# Designing a minibinder against a NucA/NucB nuclease domain

An arginine at the start of a helix, surrounded by other arginines, marks this site on a NucA/NucB deoxyribonuclease domain-containing protein from Actinomycetes. All structures and outcomes here are computed rather than measured, and real binding may differ.

Target sequence: MPVHTIDRARFPDVASNFDNAIANGNSPIVNRLTGRANIRSNRNAAQAGLPRPDSLGTDVNGGLLSWEEYPFASTAQGGAGATTRLINRTQNTTHGRDSLWPFLRDNGVNNGDPYYVR

Starting minibinder, 81 residues: MSIKELELRIRIAEAELAFIKKAREFLKQGPVHTKEQVAELKKLMEEIDRLYDELPEKFEIQLYNEEIEIIISAVFHIPVV

Co-folded model of the target and the binder:
Amino acid sequence: MPVHTIDRARFPDVASNFDNAIANGNSPIVNRLTGRANIRSNRNAAQAGLPRPDSLGTDVNGGLLSWEEYPFASTAQGGAGATTRLINRTQNTTHGRDSLWPFLRDNGVNNGDPYYVR
Amino acid sequence: MSIKELELRIRIAEAELAFIKKAREFLKQGPVHTKEQVAELKKLMEEIDRLYDELPEKFEIQLYNEEIEIIISAVFHIPVV
């Protein structure tokens, strides 16, 4: 089973939310979920009742905000019950773009396949 | 980036713009709420989704557009979080 290691130096707030999620009882083992509509459905469910990030201003450096989720919206375990944290939007998108998706691609993690997060 | 990928990105941008323009048209009349308004916007959203799903997997995340997702959520009164 492939292992995705969150680079804590680059993605400290993603890592913090992951640690909180594990403490809240979420599993470090997840199954990849593909399809943009499926991922949107998970994002909407995970974030139900939370304010939109654009209504909450910026971080201390003027950066845009975004809700980080664990389990990720791109997993079968994502959605309702995910642990959320408001973080810098660039950190959130950079983790997905530069770390998570290359890991999934390079390890052949297809839709429904399990992987471990640490 | 190949020309094929660039042409697909152009089509995505056009589809996102079409959604925004239609949403603006409806929002001038108040919140989006009628069955017909929702159906039309869902059709446009589904075209966006179809185009993103055509991208080679290695670029799927690079084209994640959080701004359009915020707009979609606001239009359908769905929290983006």

That arginine, the target's Arg36, initially meets Asp49, Tyr52 and Asp53 on the binder's second helix and Glu69 on its third. The loop connecting these helices also lies against the target. Each round mutates the best design so far, called the incumbent.

## Round 1: L27V, E60D, Q62E

Together, L27V, E60D and Q62E are predicted to diminish binding. In the binder, Leu27 of helix 1 has no stable target contact, while loop residue Glu60 grazes target Arg32, Ile39 and Trp101, and Gln62 rests on target Arg97. The variant cannot be placed reliably, so contacts do not identify the cause. The starting design stays.

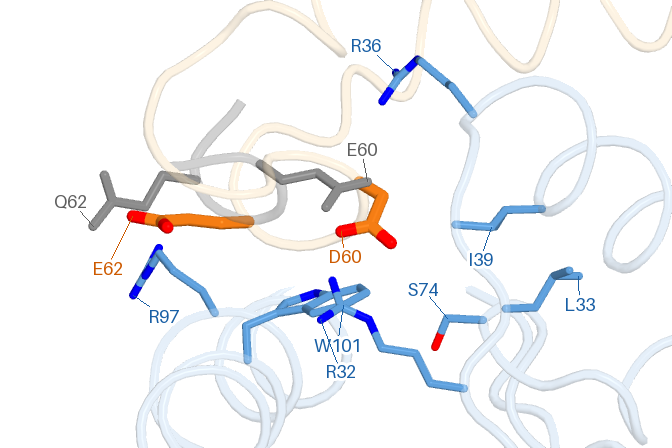
E60D and Q62E, overlaid on the earlier pose, with old side chains gray, new ones orange and target residues, including Arg32, Arg97 and Trp101, blue. In every panel, a dashed line is a polar contact in that particular model; the text counts only contacts that most of the models share.

## Round 2: E60D, Y64E

Pairing E60D with Y64E is predicted to diminish binding, and neither is kept. The pair shortens one loop acid and substitutes another for the aromatic ring that lies against target Arg43. With no dependable pose, their effects cannot be separated.

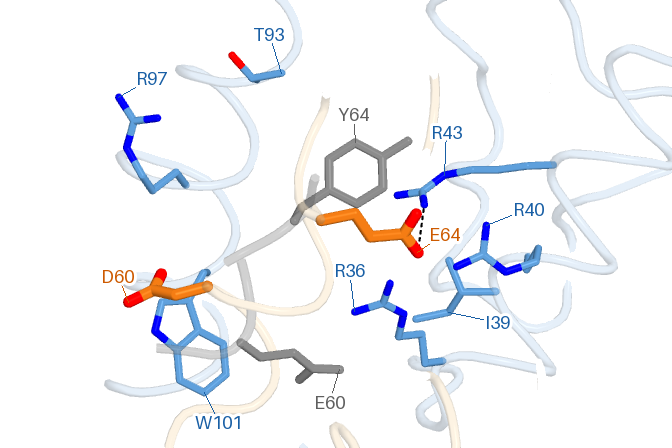
E60D and Y64E with target residues including Arg36, Arg43 and Trp101.

## Round 3: P56L, Q62E, L63E

The combination of P56L, Q62E and L63E is predicted to boost binding greatly and becomes the incumbent. The binder shifts its pose. At the end of helix 2, Leu56 meets target Thr34, where proline had no lasting contact. Position 62 leaves target Arg97, and its new glutamate forms a salt bridge with Arg32 and lies against Trp101. Binder Glu63 makes a backbone hydrogen bond to target Arg36, which leucine only brushed.

Elsewhere, binder Ile70 reaches target Asp54, and binder Glu57 gives up its bridge to Arg32. Glutamate plausibly suits position 62, with a charged tip for arginine and methylenes for tryptophan, but round 1 shows that Q62E does not guarantee a gain.

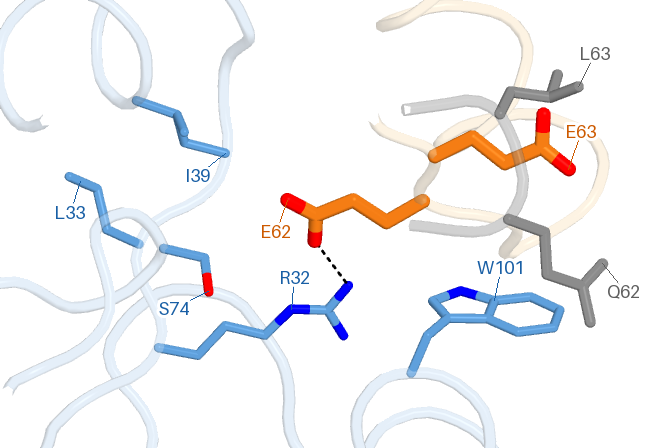
Q62E and L63E near target Arg32 and Trp101, with the old binder overlaid on the new pose.

## Round 4: E63L

The reversion E63L leaves predicted binding about the same, so Glu63 stays. Leucine keeps the backbone hydrogen bond to target Arg36, although binder Ile70 and Ala74 lose touch with target Asp54 and Arg52, respectively. The previous gain therefore probably comes from P56L, Q62E or both.

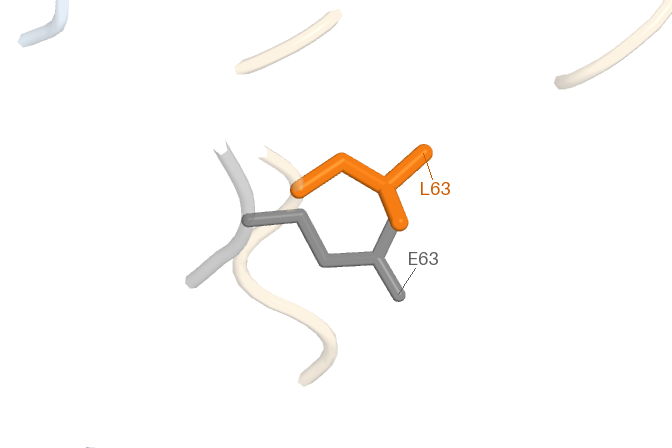
E63L, with no target residue near enough to draw.

## Round 5: Y64E

On its own, Y64E is predicted to boost binding, and it is carried forward. Where tyrosine leans on target Arg43, glutamate forms salt bridges with Arg43 and Arg36 and packs against the latter. Binder Glu62 also gains a bridge to Arg36, and Ser73 a hydrogen bond to target Arg52.

Charge pairing appears to outweigh the losses: binder Glu63's backbone bond, Glu66's hydrogen bond to target Ser66 and Glu67's bridge to target Arg89. The same mutation appeared in round 2, with a partner and in a different loop sequence, so context seems to matter.

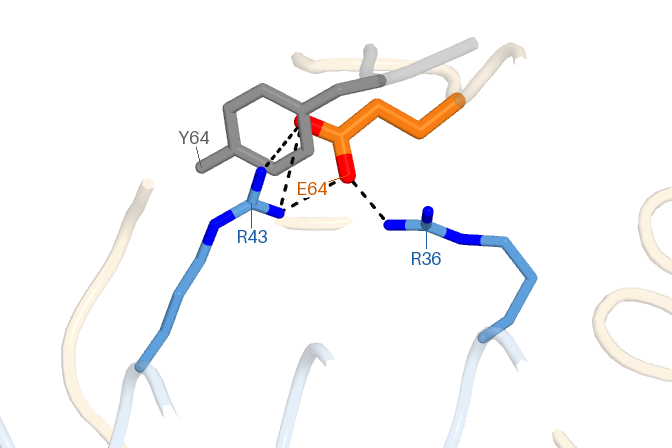
Y64E with target Arg36 and Arg43.

## Round 6: E66Q

Predicted binding is essentially unchanged by E66Q, and the incumbent stands. This helix 3 residue still rests on target Arg89, but the neutral amide cannot form glutamate's salt bridge. That particular charge pair seems to contribute little.

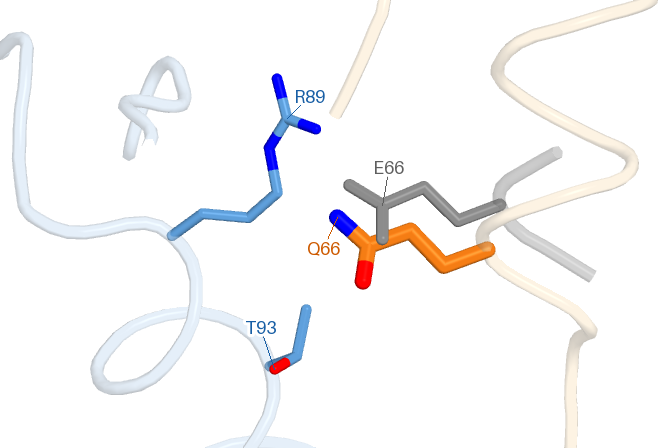
E66Q with target Arg89 and Thr93.

## Round 7: Y52K, E69L

Y52K with E69L is predicted to diminish binding sharply, and the pair is dropped. In the incumbent, Tyr52 lies against target Arg36 and Glu69 pairs with target Arg40. The variant has no trustworthy pose. Adding a positive charge and removing a negative one beside arginines could each be costly.

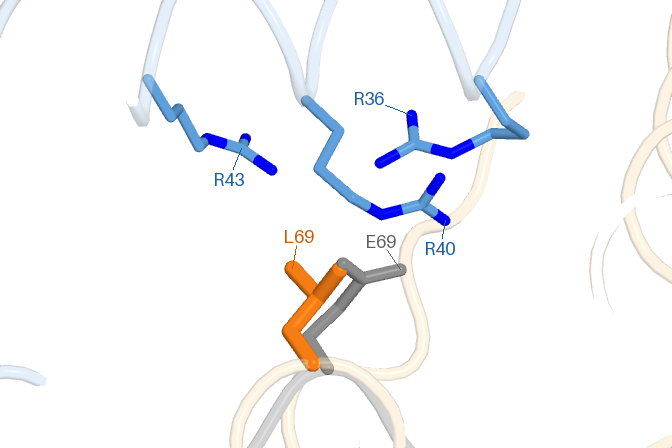
E69L overlaid on the earlier pose, with target Arg36, Arg40 and Arg43.

## Round 8: E69S

The single mutation E69S is predicted to diminish binding. Short, neutral serine loses the bridge to target Arg40 and finds no steady partner. The binder's Glu62 and Glu66 also lose their bridges to target Arg36 and Arg89, respectively. Regained contacts, including binder Glu63's backbone bond, apparently do not compensate. Glu69 stays, and it may help seat the surrounding interface.

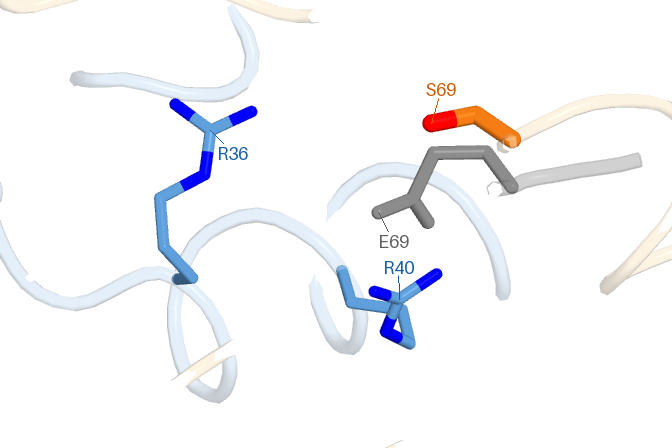
E69S with target Arg36 and Arg40.

## Round 9: Y52L, E62D, I72L

Combining Y52L, E62D and I72L is predicted to diminish binding severely, so the incumbent remains. The mutations remove the ring beside target Arg36, shorten the acid that reaches target Arg32 and Arg36, and reshape the helix 3 side chain against target Arg40. Charge is preserved, which suggests that reach or shape matters too, but no reliable pose shows which.

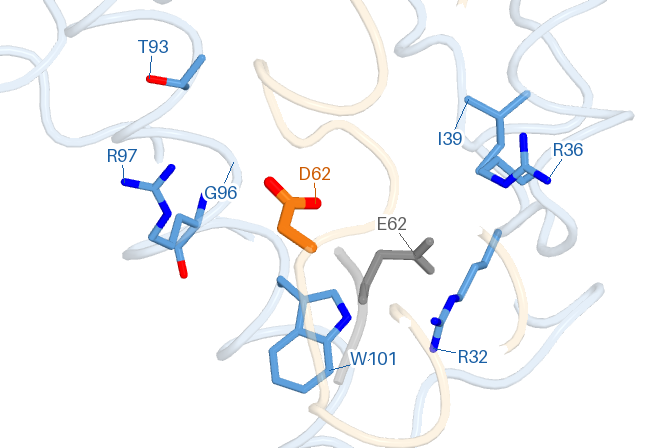
E62D with target residues including Arg32, Arg36 and Trp101.

## Round 10: D49V, E60F, E63I

D49V, E60F and E63I are jointly predicted to diminish binding greatly and are discarded. Binder Asp49 packs against target Arg36 and bridges to Arg40, whereas the loop's Glu60 and Glu63 only skim the target. The variant's placement is uncertain. Losing the Asp49 bridge, or negative charge generally, may be responsible.

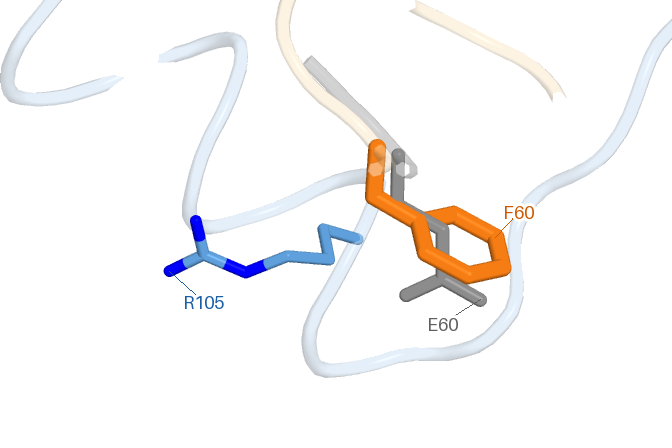
E60F overlaid on the earlier pose, with target Arg105.

## Round 11: E64W, A74E, V80Y

The set E64W, A74E and V80Y is predicted to diminish binding steeply and is not retained. Binder Trp64 spreads over target Arg36, Ile39, Arg40 and Arg43 but cannot form salt bridges. Binder Glu62 loses its bridges too, and Leu56 leaves target Thr34.

Formerly marginal positions do gain contacts: Glu74 in helix 3 pairs with target Arg52, and Tyr80 in the tail hydrogen-bonds to target Gln47. Binder Glu60 and Glu66 find new bridges as well. These additions apparently cannot replace the interactions lost.

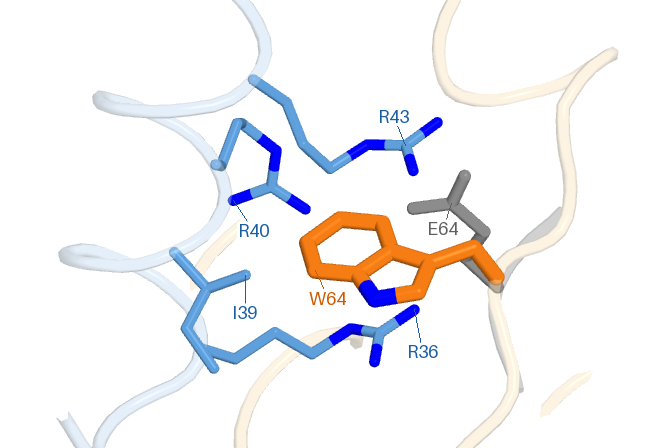
E64W with target Arg36, Ile39, Arg40 and Arg43, the old binder overlaid on the new pose.

## Round 12: P79A

P79A makes little difference to predicted binding, and proline stays. This tail position goes from grazing target Asn44 and Gln47 to having no persistent contact, suggesting a peripheral role. Binder Glu66 gains a hydrogen bond to target Thr93, while Ser73 loses its bond to target Arg52.

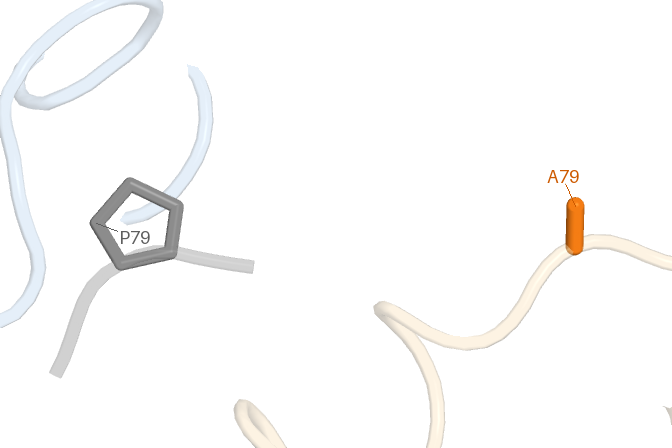
P79A, with the old binder overlaid on the new pose and no target residue near enough to draw.

## Round 13: E64P

E64P is predicted to diminish binding drastically, so Glu64 is kept. Proline forfeits the bridges to target Arg36 and Arg43 and meets Trp101 in a shifted pose. Binder Glu62 loses its bridge to Arg36, and Glu66 leaves target Arg89. Both the missing charge and proline's constraint on the loop backbone may contribute.

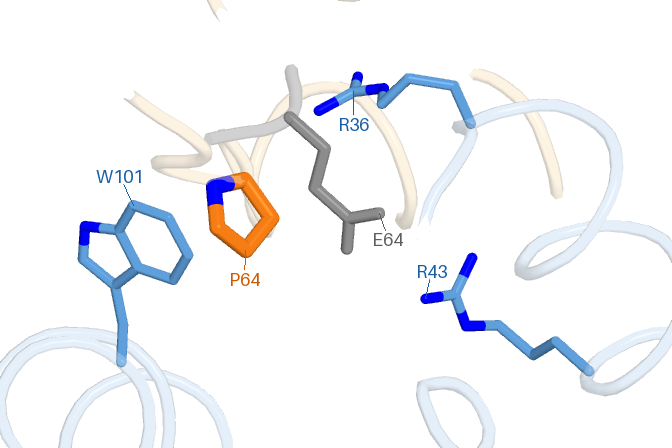
E64P with target Arg36, Arg43 and Trp101.

## Round 14: M45P, Y52R, P79L

Introducing M45P, Y52R and P79L is predicted to diminish binding greatly, and the incumbent holds. Binder Met45 and Tyr52 ordinarily rest on target Arg40 and Arg36, respectively, with Pro79 at the fringe. Proline could disrupt helix 2, and the new arginine could repel Arg36, but there is no credible pose to confirm either idea.

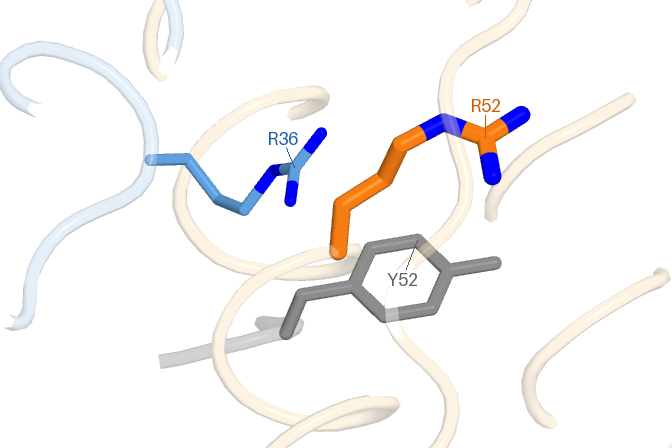
Y52R with target Arg36.

## Round 15: V32T, E60D

Together, V32T and E60D are predicted to boost binding, giving a new incumbent. Binder loop position 32 has no steady target contact before or after. Asp60 brushes target Trp101 and Arg105, where glutamate brushed only Arg105, and binder Ser73 adds a backbone hydrogen bond to target Arg52. These small changes do not clearly explain the gain, and E60D also appeared in the losses of rounds 1 and 2.

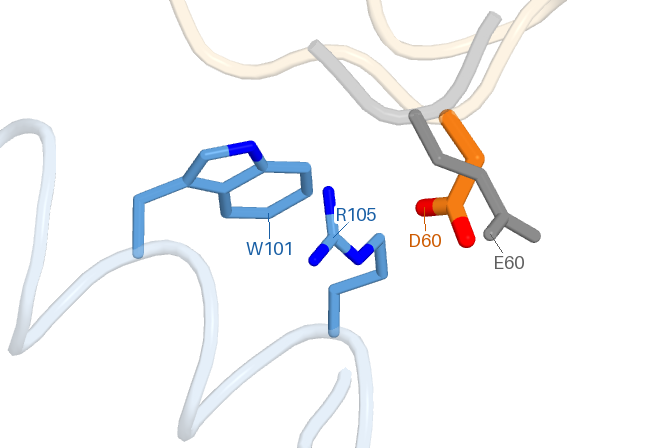
E60D with target Trp101 and Arg105.

## Round 16: E62R, E64I, E69A

E62R, E64I and E69A are together predicted to diminish binding sharply and are rejected. They remove the acids that pair with target Arg32, Arg36, Arg40 and Arg43, reversing the charge at binder position 62. No convincing pose emerges, consistent with lost charge complementarity.

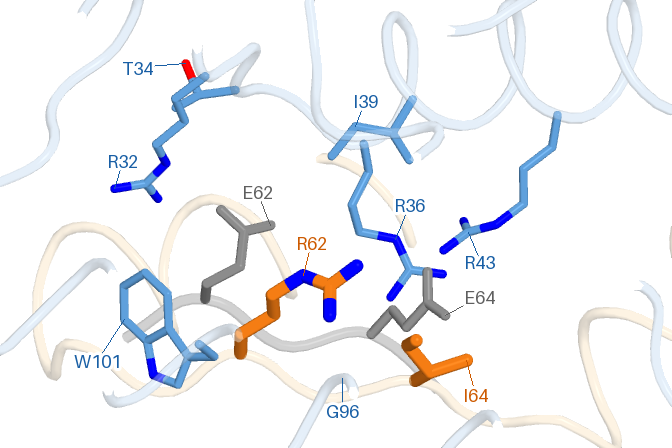
E62R and E64I with target residues including Arg32, Arg36 and Arg43.

## What the target asks of a binder

The best design comes from round 15. It carries V32T, P56L, E60D, Q62E, L63E and Y64E and is predicted to bind far better than the start.

Final sequence: MSIKELELRIRIAEAELAFIKKAREFLKQGPTHTKEQVAELKKLMEEIDRLYDELLEKFDIEEENEEIEIIISAVFHIPVV

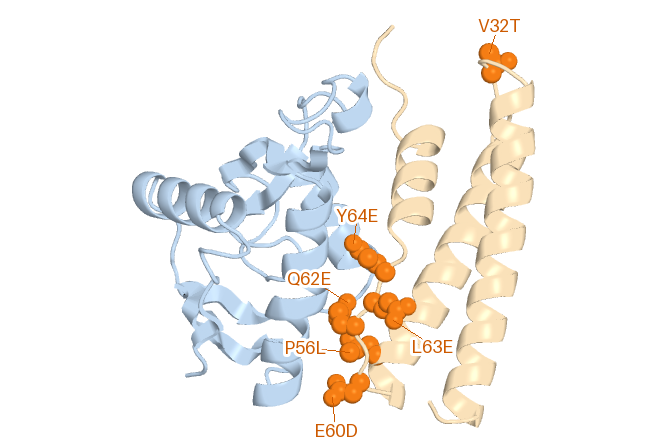
The final complex, with the target pale blue, the binder pale orange and side chains that differ from the start as orange spheres.

The predictions favor binder glutamates placed to meet the target's arginine cluster: Glu62 with Arg32 and Arg36, Glu64 with Arg36 and Arg43, and Glu69 with Arg40. Single mutations support positions 64 and 69, while the evidence for Glu62, and for Asp49 beside target Arg40, comes from combinations.

Around these acids, the favored design packs aromatic Tyr52 against target Arg36, hydrophobic Met45 and Ile72 against target Arg40, and Leu56 against target Thr34 and Trp101, while Ser73 hydrogen-bonds to target Arg52. None of these is tested alone. Binder positions 63, 66 and 79 tolerate the single substitutions tried.

The predictions disfavor removing the central acids or putting tryptophan or proline at position 64, and they disfavor combinations that shorten Glu62, replace Tyr52 or bring positive charge near target Arg36. Extra contacts at the edge appear to be a poor trade for salt bridges at the center.